Mutating an antibody Fv against a Listeria PRD domain-containing protein

The starting design was an antibody Fv with no settled position on its target, a PRD domain-containing protein from Listeria: modelling could not say reliably how the two fitted together. Every structure and every effect on binding described here came from computation, not from experiment.

The target sequence, possibly a single domain of the protein: MSFETDWQMISERSGDAMFFEKVMKKAKTEAEHDGIFLEPAQELGLASHVAAMIRRGREGEMFTIEDKALFDEVSLDSLYLAARICGMVSGIHEDEKYLLSIHFETAKLN

The starting design: VH: QVQLQESGGGLVQPRGSLKLSCAASGFDFSSRAFNWVRQAPGKGLEWVARIRKSSGSIATYYADSVRDRFTISRDDSQSMLYLQMNNLKTEDTGIYYCVRNFLIKIFDYWGQGTTLTVSS VL: DIQLTQSPSSLAVSAGEKVTMNCKSSQNLNNELLPLNLLAWYRQKPGQSPKLLIYWASIRASGVPDRFTGSGSGTDFTLTISSVQAEDLAVYYCKQSLSDTTFGGGTKLEIK

Predicted starting complex, target first:
Amino acid sequence: MSFETDWQMISERSGDAMFFEKVMKKAKTEAEHDGIFLEPAQELGLASHVAAMIRRGREGEMFTIEDKALFDEVSLDSLYLAARICGMVSGIHEDEKYLLSIHFETAKLN
Amino acid sequence: QVQLQESGGGLVQPRGSLKLSCAASGFDFSSRAFNWVRQAPGKGLEWVARIRKSSGSIATYYADSVRDRFTISRDDSQSMLYLQMNNLKTEDTGIYYCVRNFLIKIFDYWGQGTTLTVSS
Amino acid sequence: DIQLTQSPSSLAVSAGEKVTMNCKSSQNLNNELLPLNLLAWYRQKPGQSPKLLIYWASIRASGVPDRFTGSGSGTDFTLTISSVQAEDLAVYYCKQSLSDTTFGGGTKLEIK
């Protein structure tokens, strides 16, 4: 319904609401330093992804991306930004940066 | 300024052939995937074909309705996308759009279209 | 193949009214690794090519007015125009990106 209600639900689903908030604050700050400004719906999309990523790290759910060519259109600056944020989260696969990077890349369309 | 400009449409008899072109500018063509999407007169949108790079090679994908009759190709040095259409049928009639792919199949930029008419 | 069914097929409203149109998918469009619904909305004004409005069910593309809102998840999706304007006369298509691309049949919006 509201942004705040959706945010609260996402935060709880991460399994670590305080760490989720820390990661999201860093993600928004780092994106803004790179000139990337997320609109509210994009921020909720990023938040949902970050929460899922934090949960995967906590539960030991690893994956690999079989066809990384699907991400060839992502610019290096979006990928590097994603890598910095992924670096905050323990227990996740290095390929998480590819999935996360699409949020930053799409926000450049703003 | 991103631009996609289709050309090569026209009137063709059934079982004939035609090649469409799309000239692209204003972005790094070689880093992007592309699609052709068509629209029959007064009808909706139908995806036709996609081309992208995959692990250093070209990957192509086709709708069942055009498989084995149409060939999508690209010339990265000239920033050109092509659609070779063989054994044309009256149901292939429509406007053909050149479409830039973004990330996971978001169609972020569409050309203005070129018209194919297949009529006896 | 994933089928998308749009409803209504057409509607007519007065300027300033709220419009809701629906897209139903034959399969769940949520990506398990990326918890996003892989559905987009396109607008095609008369005589023009389609233009991206909404991607991933709810995210407005650049330059799209905030009167356009996408919502829904899984198999049921909604495009809402909170206060319709004359320039919103168009056909609206949903599109899925989970597998090979398919479009809905479209919803034609007319302004009285």
């Amino acid at each position: 319904m509201s942004f705040e209600t959706d945010w609260q639900m996402i935060s709880e689903r991460s399994g670590d609401a305080m760490f989720f908030e820390k990661v999201m604050k860093k993600a928004k700050t780092e994106a803004e330093h790179d000139g990337i400004f997320l609109e509210p719906a994009q921020e909720l999309g990023l938040a949902s992804h970050v929460a899922a990523m934090i949960r995967r790290g906590r539960e030991g759910e690893m994956f690999t991306i079989e066809d990384k060519a699907l991400f060839d259109e992502v610019s290096l600056d979006s990928l590097y930004l994603a890598a910095r944020i992924c670096g905050m989260v323990s227990g996740i696969h290095e390929d998480e940066k590819y999935l996360l990077s699409i949020h930053f890349e799409t926000a450049k369309l703003n | 300024q991103v631009q996609l400009q289709e050309s090569g449409g026209g009137l063709v008899q059934p079982r004939g052939s035609l090649k469409l072109s799309c000239a692209a500018s204003g972005f790094d063509f070689s880093s992007r995937a592309f699609n052709w999407v068509r629209q029959a007169p007064g009808k909706g949108l139908e995806w036709v074909a996609r081309i992208r790079k995959s692990s250093g090679s070209i990957a192509t994908y086709y709708a069942d309705s055009v498989r084995d009759r149409f060939t999508i190709s690209r010339d990265d040095s000239q920033s050109m996308l092509y659609l070779q259409m063989n054994n044309l049928k009256t149901e292939d009639t429509g406007i053909y759009y050149c479409v830039r792919n973004f990330l996971i199949k978001i169609f972020d930029y569409w050309g203005q279209g070129t018209t194919l008419t297949v009529s006896s | 193949d994933i089928q998308l069914t749009q409803s209504p097929s057409s509607l007519a409203v007065s300027a300033g009214e709220k419009v809701t149109m629906n897209c139903k998918s034959s399969q769940n469009l949520n990506n398990e690794l990326l918890p996003l619904n892989l559905l987009a909305w396109y607008r095609q004004k008369p005589g023009q090519s389609p233009k991206l409005l909404i991607y991933w069910a709810s995210i407005r593309a650049s330059g799209v007015p905030d009167r356009f809102t996408g919502s829904g998840s899984g198999t049921d999706f909604t495009l809402t125009i909170s206060s319709v304007q004359a320039e919103d006369l168009a056909v609206y298509y949903c599109k899925q990106s989970l597998s090979d691309t398919t479009f809905g049949g479209g919803t034609k919006l007319e302004i009285k």

Binder residues are marked HC for the heavy chain or LC for the light chain, and numbering runs sequentially along each chain instead of following an antibody scheme. Each round applied mutations to the best design so far, the incumbent, and was judged against it.

1. The binder was modified through HC I106Y + LC W56N, and its predicted affinity fell. The first mutation put a larger, aromatic side chain in CDR-H3, while the second replaced a broad indole ring in CDR-L2 with a small polar amide. Neither design could be placed reliably on the target, so no contacts explained the loss. The starting design remained the incumbent.

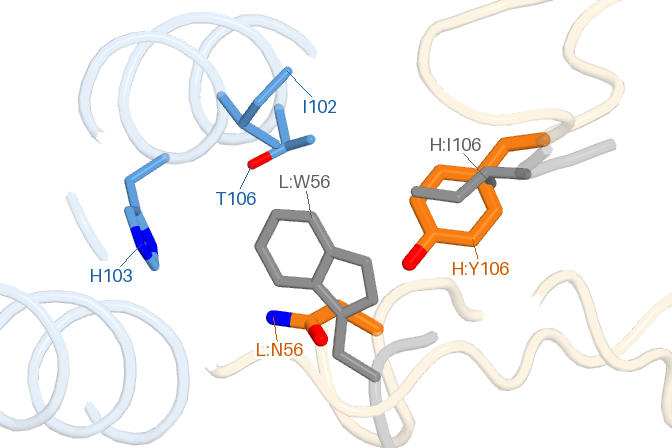
LC W56N and HC I106Y are shown with target Ile102, His103 and Thr106, with old side chains in gray, new ones in orange and target residues in blue. Each close-up shows one of several predicted models, with close polar atoms joined by dashes; the text counts only contacts that most of the models share.

2. With HC A33S + HC K53R + HC F102L applied, modelled binding was roughly maintained. These mutations added a hydroxyl in CDR-H1, exchanged one positive side chain for another in CDR-H2, and traded an aromatic ring for an aliphatic branch in CDR-H3. The Fv still had no defined position, so the result said little about what these sites would tolerate in a formed interface. None of the mutations was kept.

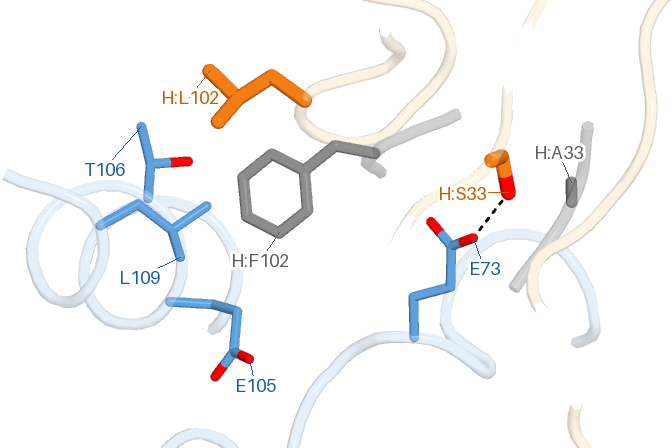
HC F102L and HC A33S are shown with target Glu73, Glu105, Thr106 and Leu109.

3. The outcome of HC N101Y + LC L36D for engagement of the target was a predicted loss. A small amide in CDR-H3 became a bulky ring, and a hydrophobic residue in CDR-L1 became negatively charged. Burying a carboxylate without a partner is generally costly, but with the placement still uncertain, no such cause could be established. The incumbent stood.

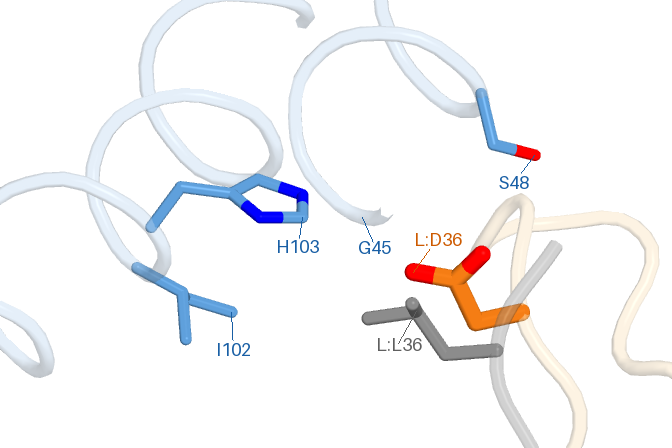
LC L36D is shown with target Gly45, Ser48, Ile102 and His103.

4. The binder was altered through HC R32S + HC I106Q, and its computed affinity dropped. CDR-H1 lost a long, positively charged side chain, and CDR-H3 exchanged a hydrophobic one for an amide. Both replacements of HC Ile106 had now appeared in poorer designs, though each came with another mutation and neither gave dependable contacts to interpret. The pair was discarded.

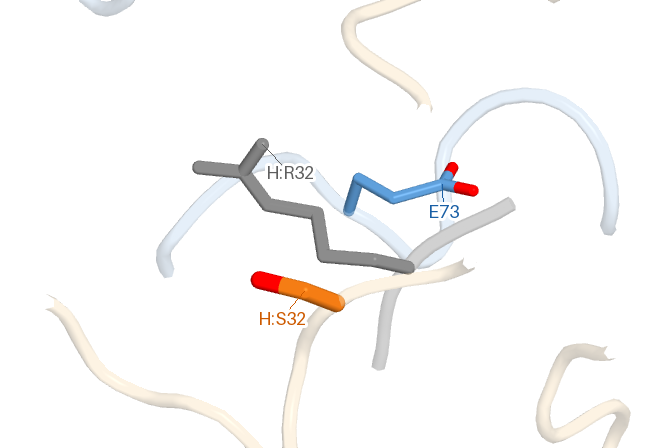
HC R32S is shown with target Glu73.

5. With HC F102T + LC L34I applied, binding was predicted to be reduced. Threonine removed much of the nonpolar surface at its CDR-H3 site, whereas isoleucine kept the CDR-L1 site hydrophobic but moved the branch point nearer the backbone. The complex remained too uncertain to show which mattered, and the starting design was retained.

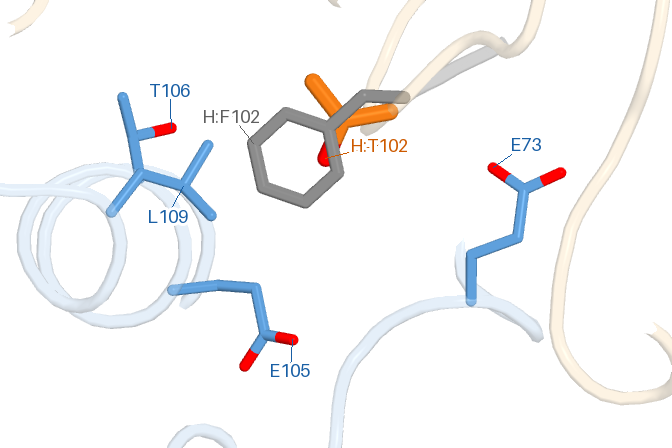
HC F102T is shown with target Glu73, Glu105, Thr106 and Leu109.

6. The outcome of HC R32Y + HC L103V was a large improvement in predicted engagement. The previously unplaced Fv now took a well-defined position. In CDR-H1, HC Tyr32 lay against target Glu73, and in CDR-H3, HC Val103 nestled against target Glu73, Val74 and Ile102, where a loop met a helix. The flat tyrosine ring may have offered a better packing surface than flexible arginine, and the shorter valine may have let CDR-H3 seat more closely. Their contributions could not be separated, and both passed into the new incumbent.

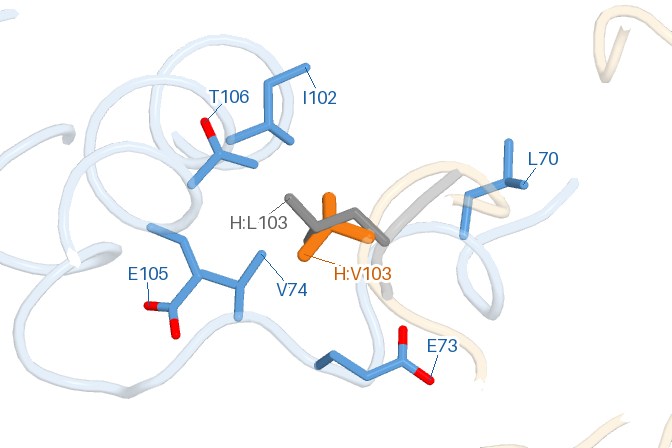
HC L103V is shown with target Leu70, Glu73, Val74, Ile102, Glu105 and Thr106.

7. The binder was modified through HC K53N + HC F102L, and its predicted affinity fell sharply. In the incumbent, HC Lys53 rested against target Asp72 and hydrogen-bonded to its backbone, while the ring of HC Phe102 spanned target Glu73, Glu105, Thr106 and Leu109. After mutation, the Fv could no longer be placed reliably. Asparagine lacked the reach and charge of lysine, and leucine the breadth of phenylalanine, so either could have loosened the fit. Both were rejected.

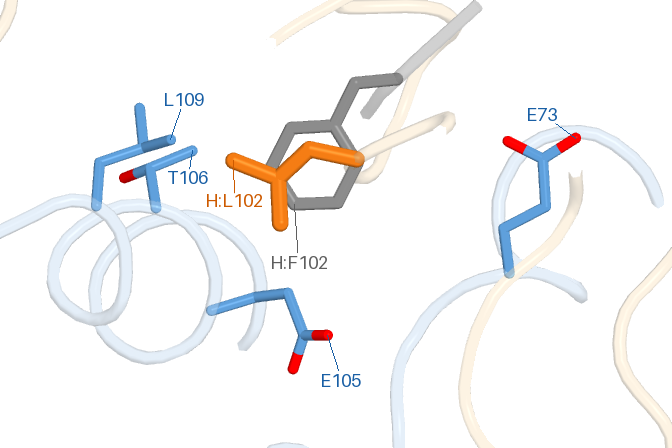
HC F102L is shown with target Glu73, Glu105, Thr106 and Leu109.

8. With HC F102L + LC S58Y applied, modelled binding was greatly reduced. HC Leu102 still met target Thr106 and Leu109 but no longer Glu73 or Glu105. In CDR-L2, LC Ser58 had grazed target Ala41, whereas the tyrosine brushed target Gly45 and Ser48. The Fv shifted, separating HC Tyr32 from target Glu73 and HC Arg52 from target Asp72, and HC Ala33 traded its backbone hydrogen bond to target Glu73 for simple packing. A new hydrogen bond from LC Tyr55 to target Thr106 and contact between LC Trp56 and target His103 evidently did not compensate. The incumbent was unchanged.

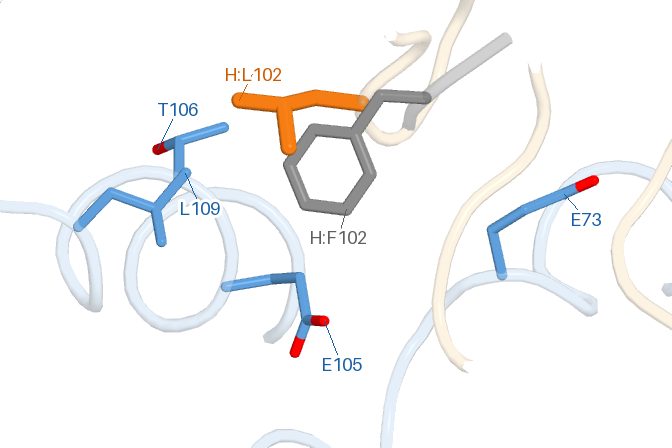
HC F102L is drawn alongside target Glu73, Glu105, Thr106 and Leu109.

9. The outcome of HC S31A + HC A33S + LC S58N for engagement of the target was a predicted improvement. HC Ser33 kept the backbone hydrogen bond that alanine had made to target Glu73 and added another through its hydroxyl, a good donor for a carboxylate. HC Val103 also gained contact with target Glu105. The other sites stayed peripheral: HC Ala31 only skimmed target Asp72 and Glu73, and LC Asn58 only skimmed target Ala41, as the serines had. The new hydrogen bond was thus a plausible cause, though not an isolated one. HC A33S had accompanied no gain in round 2, perhaps because that Fv was not yet seated. All three mutations entered the incumbent.

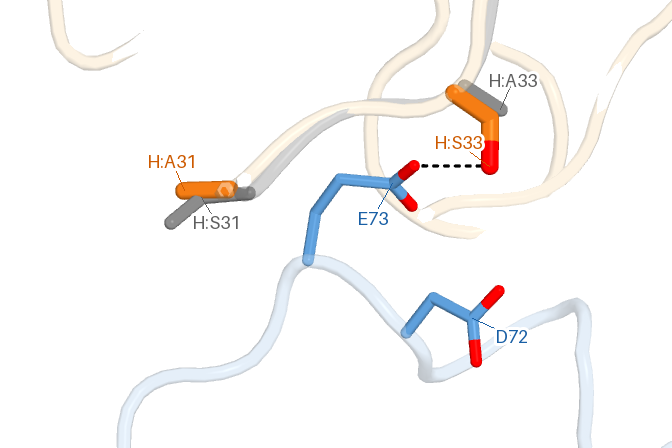
HC A33S and HC S31A are shown with target Asp72 and Glu73.

10. The binder was changed through HC N101H + HC I104V + LC L33T, and its computed affinity fell steeply. HC His101 pressed against target Glu73, which asparagine had only grazed. In CDR-H3, HC Val104 preserved isoleucine's main-chain hydrogen bond with target Leu70 and its contacts with target Phe71 and Ile102, but lost the packing against Leu70. In CDR-L1, LC Leu33 had leaned on target Arg56 and Phe63, with its backbone hydrogen-bonded to the arginine; threonine merely skirted the target from Phe63 to Glu66. The Fv moved, gaining light-chain contacts with target Leu99 and Glu39 but losing the HC Tyr32 packing and HC Ser33 backbone bond at target Glu73, along with the HC Arg52 contact at target Ala69. The loss therefore appeared to be spread across the interface, and the incumbent stood.

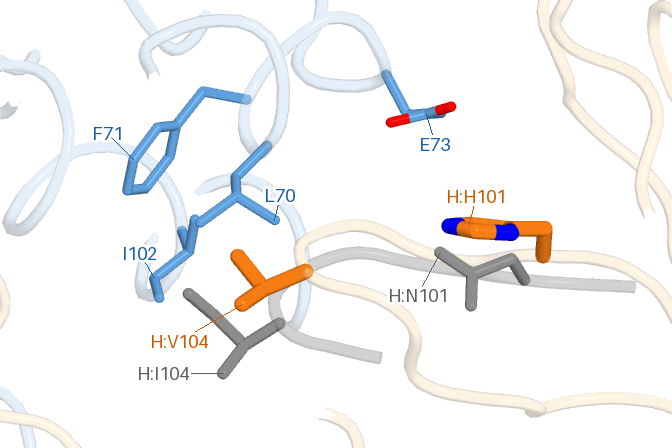
HC I104V and HC N101H are shown with target Leu70, Phe71, Glu73 and Ile102.

11. With HC I58S + HC K105N applied, binding was predicted to be much weaker. Neither isoleucine nor serine at HC position 58, in CDR-H2, touched the target consistently. HC Lys105 in CDR-H3 had lain against target Leu70, probably using its long hydrocarbon stem, and asparagine scarcely reached that residue. Packing was also lost between HC Arg52 and target Asp72 and between LC Pro35 and target Ser48, although LC Ser62 now met target Asn110. Poorer coverage of target Leu70 was the more direct explanation, but an indirect effect of HC I58S on loop shape remained possible. Neither mutation was kept.

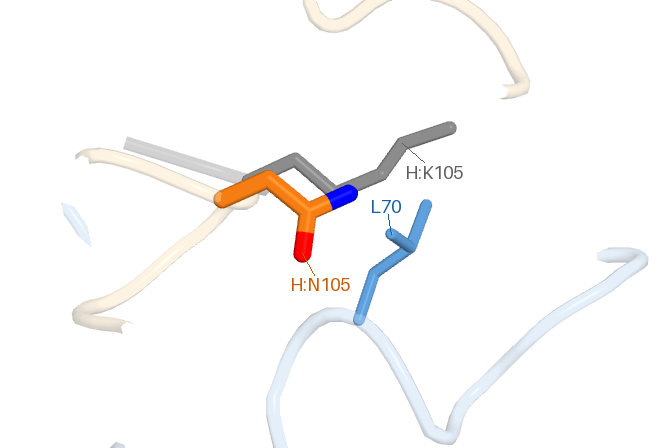
HC K105N is shown with target Leu70.

12. The outcome of HC F102L + HC I104V was a large loss in modelled engagement. Of the target surface that phenylalanine had covered, HC Leu102 retained only Leu109. HC Val104 held its main-chain bond to target Leu70 and stayed against target Ile102, but gave up packing with target Leu70 and Phe71. The backbone hydrogen bond from LC Leu34 to target His49 also disappeared. Although both mutations were chemically conservative, together they seemed to leave CDR-H3 too small to fill its site. The incumbent was retained.

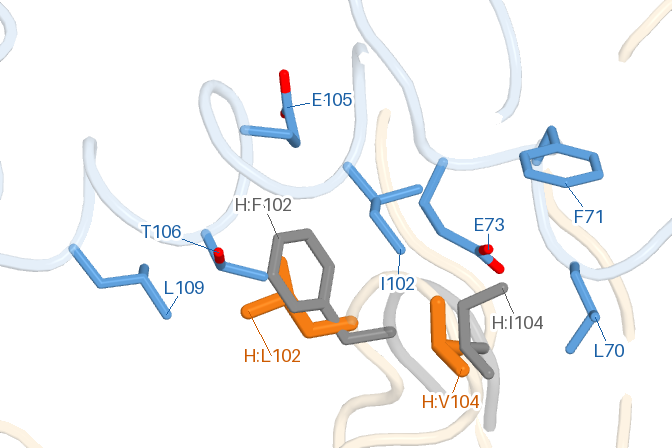
HC F102L and HC I104V are shown with target Leu70, Phe71, Glu73, Ile102, Glu105, Thr106 and Leu109.

13. The binder was modified through HC I104V + LC L34Y + LC S62L, and its predicted affinity dropped markedly. HC Val104 kept only the main-chain bond to target Leu70. LC Leu34 had contacted target Leu99 and Ile102 and bonded through its backbone to target His49, whereas the bulkier tyrosine retained just the Leu99 contact. In CDR-L2, LC Leu62 settled against target Leu109 and Asn110, where serine had only brushed Leu109. LC Leu36 gained target Ile102, while LC Pro35 lost target Ser48. Extra contact at the rim apparently could not replace packing at the centre, and the variant was set aside.

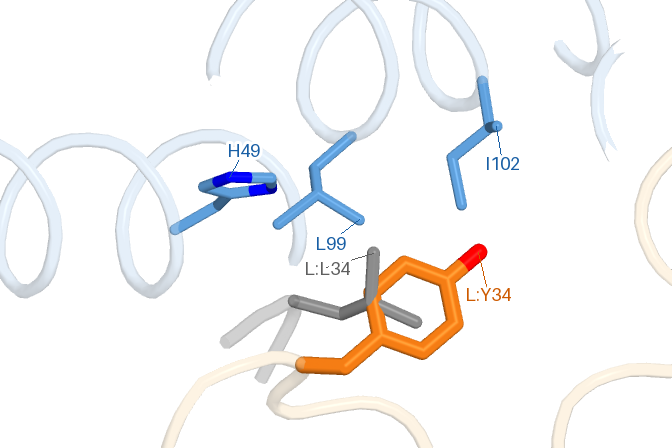
LC L34Y is shown with target His49, Leu99 and Ile102.

14. With HC I104V + LC L33Q applied, computed binding was strongly reduced. HC Val104 again kept its main-chain bond but lost its packing. The polar LC Gln33 only grazed target Phe63 and gave up leucine's hold on target Arg56. Nearby, LC Leu34 lost its bond to target His49 and its contact with target Ile102, and LC Leu36 left target His103, suggesting a wider loosening of CDR-L1. Every design carrying HC I104V had fared far worse, which cast suspicion on valine, though it was never tested alone. The incumbent stood.

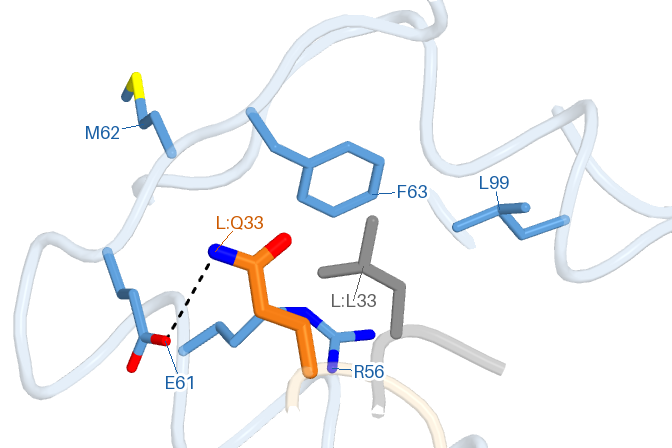
LC L33Q is shown with target Arg56, Glu61, Met62, Phe63 and Leu99.

The best design overall came from round 9 and carried HC S31A + HC R32Y + HC A33S + HC L103V + LC S58N. It had a confidently modelled interface and was predicted to bind far better than the starting design.

Its sequence: VH: QVQLQESGGGLVQPRGSLKLSCAASGFDFSAYSFNWVRQAPGKGLEWVARIRKSSGSIATYYADSVRDRFTISRDDSQSMLYLQMNNLKTEDTGIYYCVRNFVIKIFDYWGQGTTLTVSS VL: DIQLTQSPSSLAVSAGEKVTMNCKSSQNLNNELLPLNLLAWYRQKPGQSPKLLIYWANIRASGVPDRFTGSGSGTDFTLTISSVQAEDLAVYYCKQSLSDTTFGGGTKLEIK

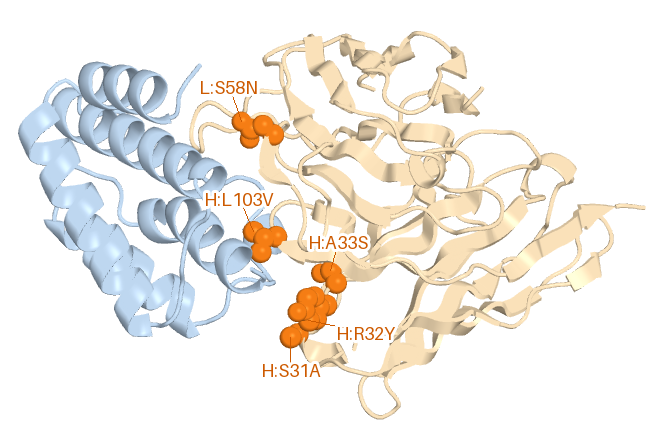
The whole final complex is shown with the target in pale blue, the binder in pale orange and the side chains that differ from the start as orange spheres.

For this target, the predictions favored a closely fitted, largely hydrophobic CDR-H3 lying between the target's Leu70 to Val74 segment and its helix bearing Ile102 to Leu109. The preferred arrangement had a broad aromatic ring at HC Phe102, a compact branch at HC Val103, the full isoleucine side chain and main-chain hydrogen bond at HC Ile104, and a long stem at HC Lys105. The target's acidic loop was best met by the positive HC Arg52 and HC Lys53 at Asp72, with the arginine forming a salt bridge, and by the ring of HC Tyr32 and the small hydrogen-bond donor HC Ser33 at Glu73.

On the light chain, the predictions favored keeping the nonpolar run from LC Leu33 to LC Leu36, which covered target Ala52, Phe63, Leu99, Ile102 and His103 while its backbone bonded to target Arg56 and His49. LC Tyr55, LC Trp56 and LC Ile59 completed the interface around target Gln42, Ile102 and Thr106. The changes to avoid, all inferred from combined mutations, were smaller side chains at HC positions 53, 102, 104 and 105, polar or bulky replacements for the CDR-L1 leucines, and added contact at the rim at the expense of packing in the core.